Swaps in an antibody Fv against a ferredoxin thioredoxin reductase domain protein

This site asks a binder to handle several kinds of chemistry at once. It is built largely from loops, where acidic side chains, amides and exposed backbone lie beside tyrosine rings and an isoleucine. Covering the nonpolar parts risks stripping water from polar groups, which then need new partners. The target is a ferredoxin thioredoxin reductase alpha chain domain-containing protein from the Terrabacteria group.

Target sequence: MQDGVKENFPVGSHVRVKESVIIYHHPEHRKEAFDIKGMEGEVIAVIKEWQSRPVSANYPVYVKFDKKFRAHLQESEIELV

Starting Fv: VH: QVQLQESGPGLVKPSETLSLTCTVSGFSVGKYYLHWVRQAPGKGLEWLGVIYSYGGTDYNTPFTSRLTISVDTSKNQFSLKLSSVTAADTAVYYCARESSRTFAHWGQGTLVTVSS VL: EIVLTQSPDFQSVTPKEKVTITCRASQSVDFALHWYQQKPDQSPKLLIKHAYILESGIPSRFSGSGSGTDFTLTINSLEAEDAATYYCQQMFGLPYTFGQGTKLEIK

Predicted starting complex, target first:
Amino acid sequence: MQDGVKENFPVGSHVRVKESVIIYHHPEHRKEAFDIKGMEGEVIAVIKEWQSRPVSANYPVYVKFDKKFRAHLQESEIELV
Amino acid sequence: QVQLQESGPGLVKPSETLSLTCTVSGFSVGKYYLHWVRQAPGKGLEWLGVIYSYGGTDYNTPFTSRLTISVDTSKNQFSLKLSSVTAADTAVYYCARESSRTFAHWGQGTLVTVSS
Amino acid sequence: EIVLTQSPDFQSVTPKEKVTITCRASQSVDFALHWYQQKPDQSPKLLIKHAYILESGIPSRFSGSGSGTDFTLTINSLEAEDAATYYCQQMFGLPYTFGQGTKLEIK
């Protein structure tokens, strides 16, 4: 555990979505609110500054789930696998 | 069994600082986005601000100069301080935890009256 | 700031009737529109999340629909305990905002 930063998810971490997370832009579920709970992926970025993506400021952990799907998540929504 | 409970003085004098604590159980304060919402008597709900799990905050525009939200991980609490209060700050104050990007968990609310 | 305007402000309704409450956003909020019920002297209770997803434990007579700017909460076959004030809320963009509320009274 890192002191004072427990559950940090550095780039390269393998993670699973542990709680209900509704996203609106899944390529196979367009025009719907889709729950990604239980999906696994890899952290590809951790966003500390919100230069061009103000909404993503609330979701700093960028996770790739497959070739077509990535999502910005909160640390509370994921766990290491 | 996620639970949140507000506490603090029910009466605050004008120009002083309103200070409230939300004590939580069933989760760690440092791991979730945590919010304060208030409701003036007979009025609607007003979002005040959020503290993020990484420690940053965002406040609703009218409160940016007066509001501080902070967390105490050792006590599993987070708090609200609102300076320079007036009668317009009389309200029921709620703490809430963000889950599934909604406010699924609320405290019971505590009335704070600002009066001379 | 995204303004949410509910309609009507107040409605008095007979039990067993269908009730429709609308929420209009001043700009698109995608599906990030949530509905809460608040009874006197209680904290708000989440009913519908993400426009149309029923929260666990909420009776199936409640449903939600819409996306973008126009949203609807529907109560089929109203029950006496549904007398409350209903709020829509957006969490698409900061600052997060609530509608002004719809007070529902049972005849």

All structures and the direction of every binding change are computed, with no confirmation by experiment. Binder residues are marked VH or VL, and numbering runs sequentially along each chain.

Design 1 applies VH Y32D + VL F31W + VL H50Y to the starting Fv, the initial baseline. VH Y32, in CDR-H1, hydrogen bonds to target E19 and rests on S76. VL F31 in CDR-L1 covers target Y24 and K31 through A33, while VL H50 in CDR-L2 contacts target I22 and hydrogen bonds to Y24. Predicted binding is much weaker, and no reliable pose emerges. An aspartate beside target E19 may be repelled, though either larger ring could also contribute.

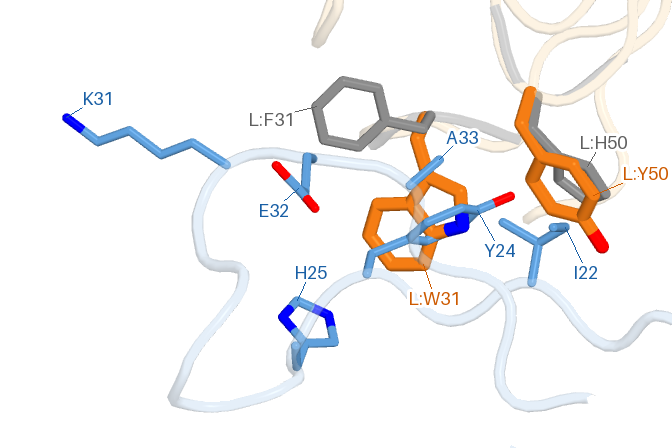
VL F31W + VL H50Y overlaid on the baseline pose near target I22, Y24 and A33, with old side chains gray, new ones orange and target residues blue. These views use one predicted model apiece and draw its polar contacts as dashes; the discussion ignores those that don't recur across predictions.

Design 2 is VL A32Y + VL F92W. VL A32 sits against target Y24 and hydrogen bonds to it through the backbone, whereas VL F92, in CDR-L3, has no consistent contact. This is a far poorer predicted binder, which the model cannot place with confidence. A tyrosine may simply not fit where the alanine's methyl group lies.

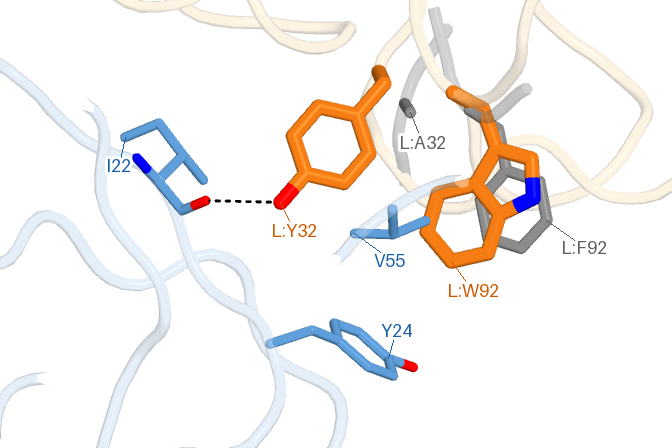
VL A32Y + VL F92W with target I22, Y24 and V55.

Design 3, VL F31L + VL H50F, changes two rings that contact target Y24. Predicted affinity is much lower, and the pose is uncertain. Phenylalanine cannot make the histidine's hydrogen bond, which is a plausible cost, but this pair alone does not separate the swaps.

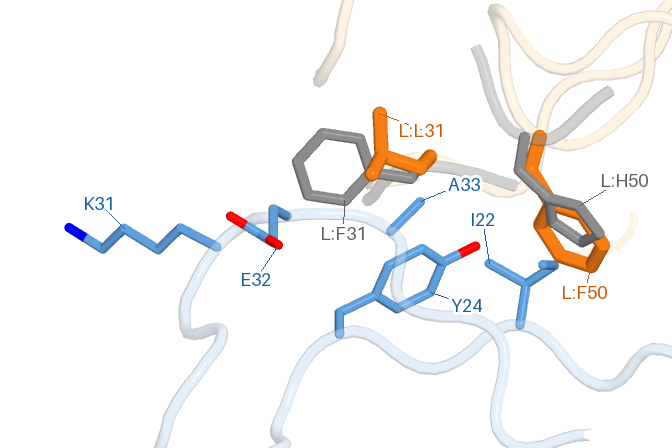
VL F31L + VL H50F with target I22, Y24 and A33.

Design 4 is VH Y32R + VL F31L, replacing the tyrosine bonded to target E19 and the phenylalanine over target Y24. It is a better predicted binder, and both swaps enter the baseline. VH R32 forms a salt bridge with target E19 and still rests on S76. VL L31 loses target K31 but keeps E32, A33 and Y24, backbone hydrogen bond included, and VL I53 gains contact with target A33. The charge pair is a likely source of the gain, although it is not isolated. Since leucine is acceptable here, suspicion for design 3 moves toward VL H50F.

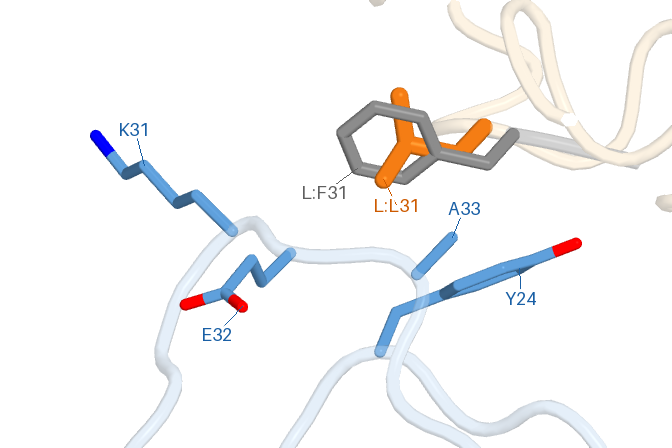
VL F31L with target Y24, K31, E32 and A33.

Design 5 combines VH R32N + VH Y52L + VL Y52V. The arginine pairs with target E19, VH Y52 in CDR-H2 hydrogen bonds to target N58, and VL Y52 in CDR-L2 bonds to the backbone of target A33. Predicted binding is weaker. The replacements only graze target S76, N58 and A33, respectively. VL D30 also loses contact with target Y24, while VH Y54 picks up target M1. The shorter side chains probably give up polar interactions without adequate compensation.

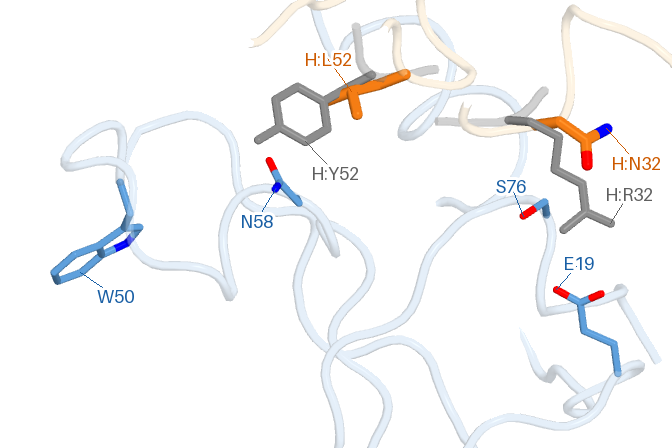
VH Y52L + VH R32N with target E19, N58 and S76.

Design 6 is VH Y54L + VL A32D. VH Y54, in CDR-H2, lies against target W50 and P60 and hydrogen bonds to the backbone of A57, while VL A32 adjoins target Y24. By the model, this design is far less likely to bind, and it has no dependable pose. Burying a carboxylate against target Y24 could be costly, as could losing the tyrosine's hydrogen bond.

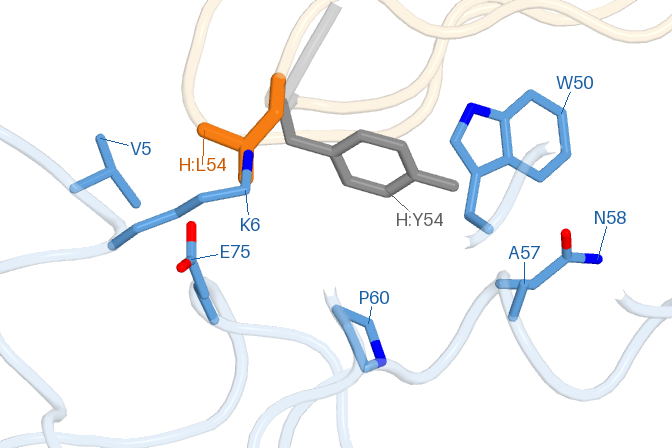
VH Y54L overlaid on the baseline pose near target W50, A57 and P60.

Design 7, VH Y54D + VL L31V, changes that same tyrosine and the leucine spanning target Y24, E32 and A33. Predicted affinity is much lower. With no trustworthy pose, contacts cannot explain the drop. Aspartate may suit the patch around target W50 poorly, or the branched valine may disturb CDR-L1.

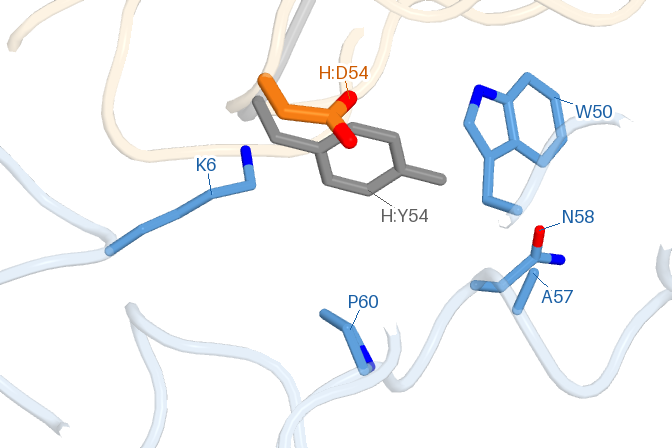
VH Y54D overlaid on the baseline pose near target W50, A57 and P60.

Design 8 is VH Y54R + VH R101Y + VL F92L. Besides the tyrosine on target W50 and P60, it changes VL F92, which only brushes target V55, and VH R101 in CDR-H3. That arginine lies on target Y59, hydrogen bonds to the backbone of H72 and forms a salt bridge with E77. The result is a much poorer predicted binder with an unresolved pose. Losing the arginine's network is a reasonable suspect among the three changes.

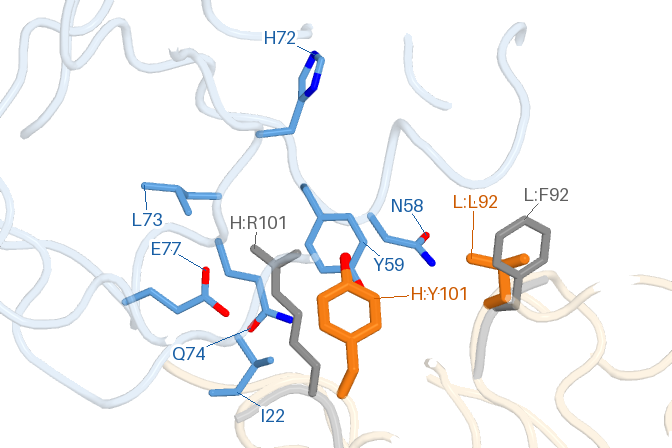
VH R101Y + VL F92L overlaid on the baseline pose near target Y59, H72 and E77.

Design 9 makes VH Y33S + VH R101I. VH Y33, in CDR-H1, hydrogen bonds to the backbone of target N58 and contacts N58 and Q74, while VH R101 pairs with target E77. Predicted binding is far weaker, and the Fv is not reliably placed. Isoleucine offers neither charge nor a side-chain hydrogen bond donor, so it probably cannot stand in for arginine.

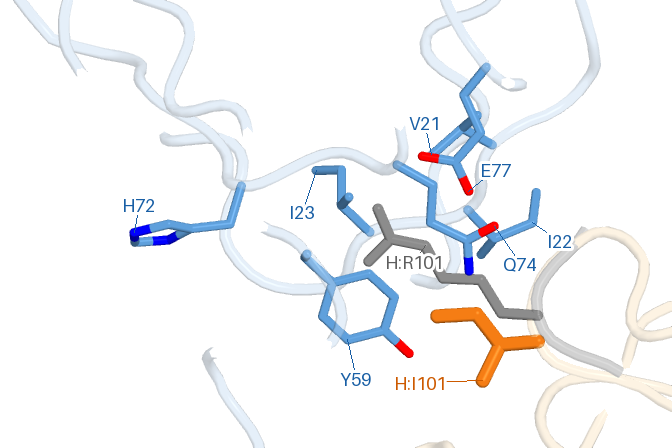
VH R101I overlaid on the baseline pose near target Y59, H72 and E77.

Design 10 is VH Y33S + VL L31N + VL H50W, altering the tyrosine on target N58 and two residues around target Y24. The model finds it much less likely to bind and settles on no clear pose. Asparagine is more polar than leucine and tryptophan much bulkier than histidine, so either might spoil the fit around that ring.

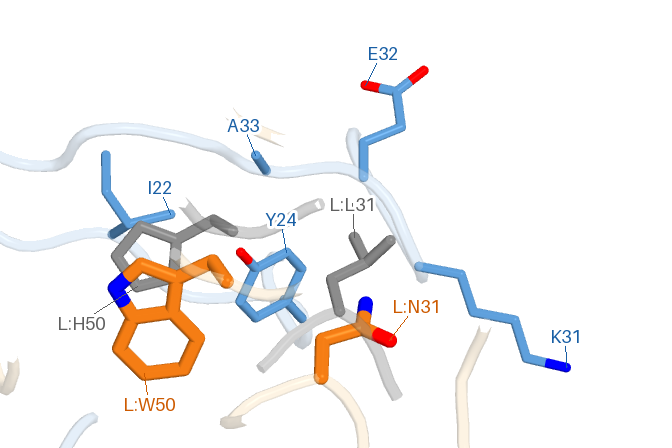
VL L31N + VL H50W with target I22, Y24 and A33.

Design 11 is VH Y33S + VH G56F. The tyrosine contacts target N58 and Q74, and the CDR-H2 glycine just reaches target W50. Predicted affinity is about the same, and the baseline stays. VH S33 hydrogen bonds to target N58, VH F56 meets target Q2, and VH S100 gains a hydrogen bond to target S20. Serine may be an adequate substitute, or the added contacts may offset a loss. This points, tentatively, to the other swaps in designs 9 and 10.

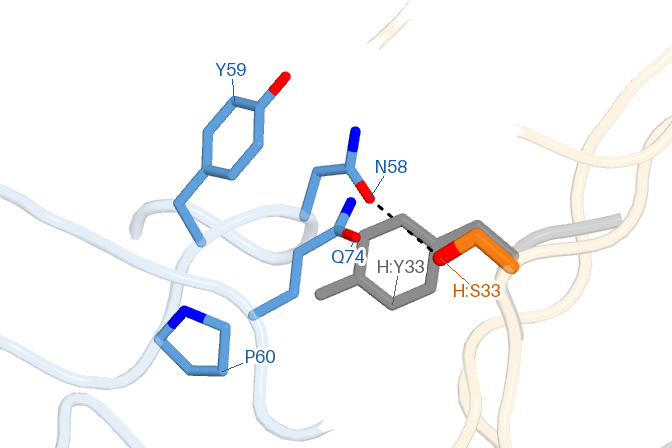
VH Y33S with target N58, Y59, P60 and Q74.

Design 12, VH S100L + VH R101L, changes adjacent CDR-H3 residues. The serine hydrogen bonds to the backbone of target S20, and the arginine engages target Y59, H72 and E77. It is a far poorer predicted binder, without a credible pose. Every design lacking VH R101 so far falls sharply, suggesting that neutral bulk cannot replace its polar interactions.

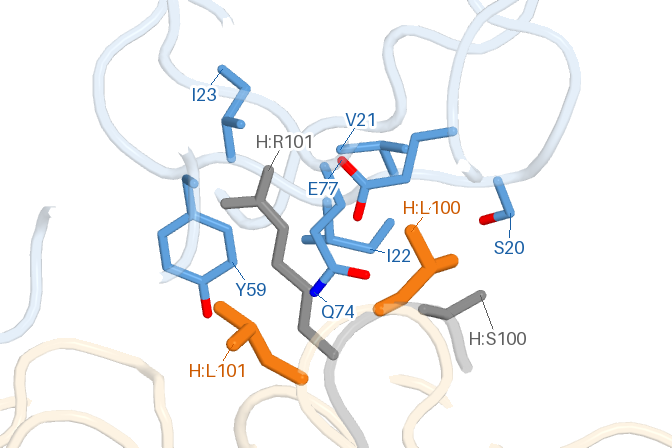
VH S100L + VH R101L overlaid on the baseline pose near target S20, Y59 and E77.

Design 13 is VL L31F + VL H50L + VL L94E. The first two positions contact target Y24, and VL L94 in CDR-L3 skims target V55 and N58. Predicted binding is much weaker, and the placement is uncertain. Phenylalanine merely restores the starting residue, so the missing histidine or the new charge seems the likelier cause.

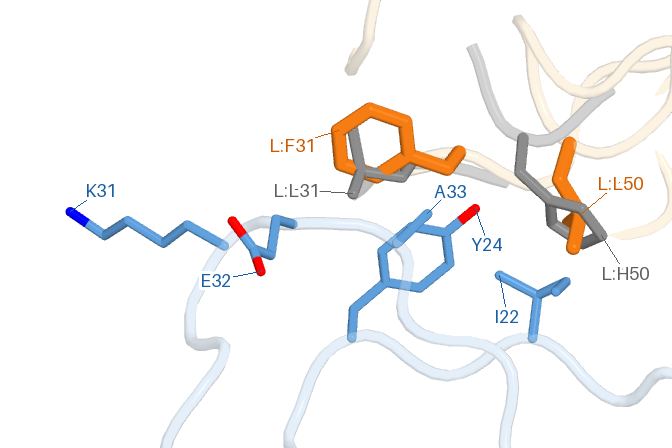
VL L31F + VL H50L with target I22, Y24 and A33.

Design 14 combines VH S53T + VH Y54R + VL D30E. VH S53 grazes target E75, VH Y54 engages target W50, A57 and P60, and VL D30 rests on target Y24. Predicted affinity is higher, and all three swaps join the baseline. VH R54 trades the tyrosine's contacts for a hydrogen bond to the backbone of target I47. VH T53 and VL E30 make only light contact with target E75 and Y24, respectively. Arginine's long reach to a backbone carbonyl may explain the gain, but no swap is tested alone. Its presence here also argues against blaming VH Y54R for design 8.

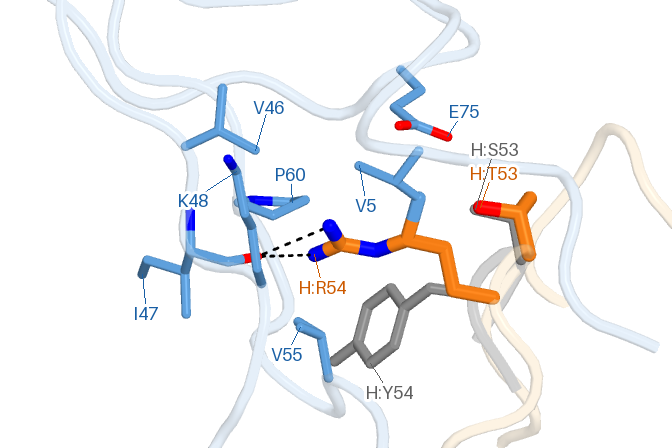
VH S53T + VH Y54R with target I47, P60 and E75.

Design 15 is VH Y33W + VH G55S. The tyrosine bonds to the backbone of target N58 and contacts Q74, while the glycine has no stable contact. By the model, this design is much less likely to bind. The pose shifts, with VH W33 against target W50, V55, N58 and Y59, and VH S55 still unengaged. VH Y52 and VL Y96 lose their hold on target N58, while VH R32, VH E98 and VL F92 gain interactions with target S76, Y59 and P54, respectively. The larger ring probably disrupts the arrangement around target N58 at a cost the new contacts do not repay.

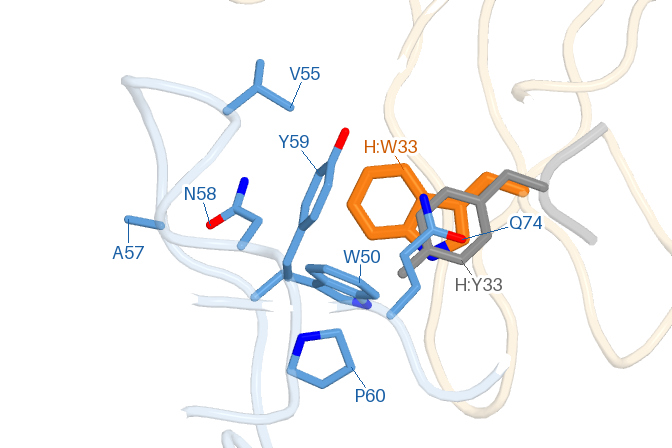
VH Y33W with target W50, V55, N58 and Y59.

The best overall is design 14, carrying VH Y32R + VH S53T + VH Y54R + VL D30E + VL F31L. It is a far better predicted binder than the start, with a modelled interface of moderate confidence.

Final Fv: VH: QVQLQESGPGLVKPSETLSLTCTVSGFSVGKRYLHWVRQAPGKGLEWLGVIYTRGGTDYNTPFTSRLTISVDTSKNQFSLKLSSVTAADTAVYYCARESSRTFAHWGQGTLVTVSS VL: EIVLTQSPDFQSVTPKEKVTITCRASQSVELALHWYQQKPDQSPKLLIKHAYILESGIPSRFSGSGSGTDFTLTINSLEAEDAATYYCQQMFGLPYTFGQGTKLEIK

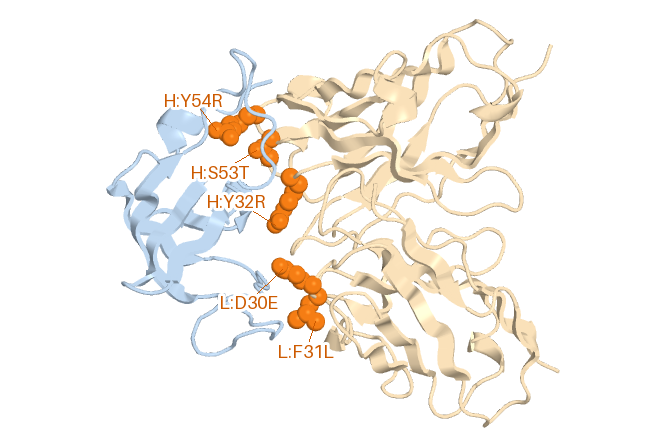
The final complex, with the target pale blue, the binder pale orange and side chains that differ from the start as orange spheres.

The predictions favor a binder that meets the target's acids with arginine: VH R32 at target E19, and VH R101 at target E77, where it also engages Y59 and the H72 backbone. At VH position 54 they favor a long hydrogen bond donor that reaches target backbone, with arginine in the best design. Target N58 is held by VH Y33, VH Y52 and VL Y96, although serine is tolerated at VH position 33 alongside VH G56F. VH E98 and VH S100 add hydrogen bonds to target Q74 and S20.

Around target I22, Y24 and A33, the predictions favor a close fit from nonpolar VL L31 and I53, small VL A32, and hydrogen-bonding VL H50 and Y52. They disfavor replacing VH R101 or VL H50, acids at VH positions 32 and 54, bulk or charge at VL position 32, and tryptophan at VH position 33. Each preference is inferred from swaps made in combination.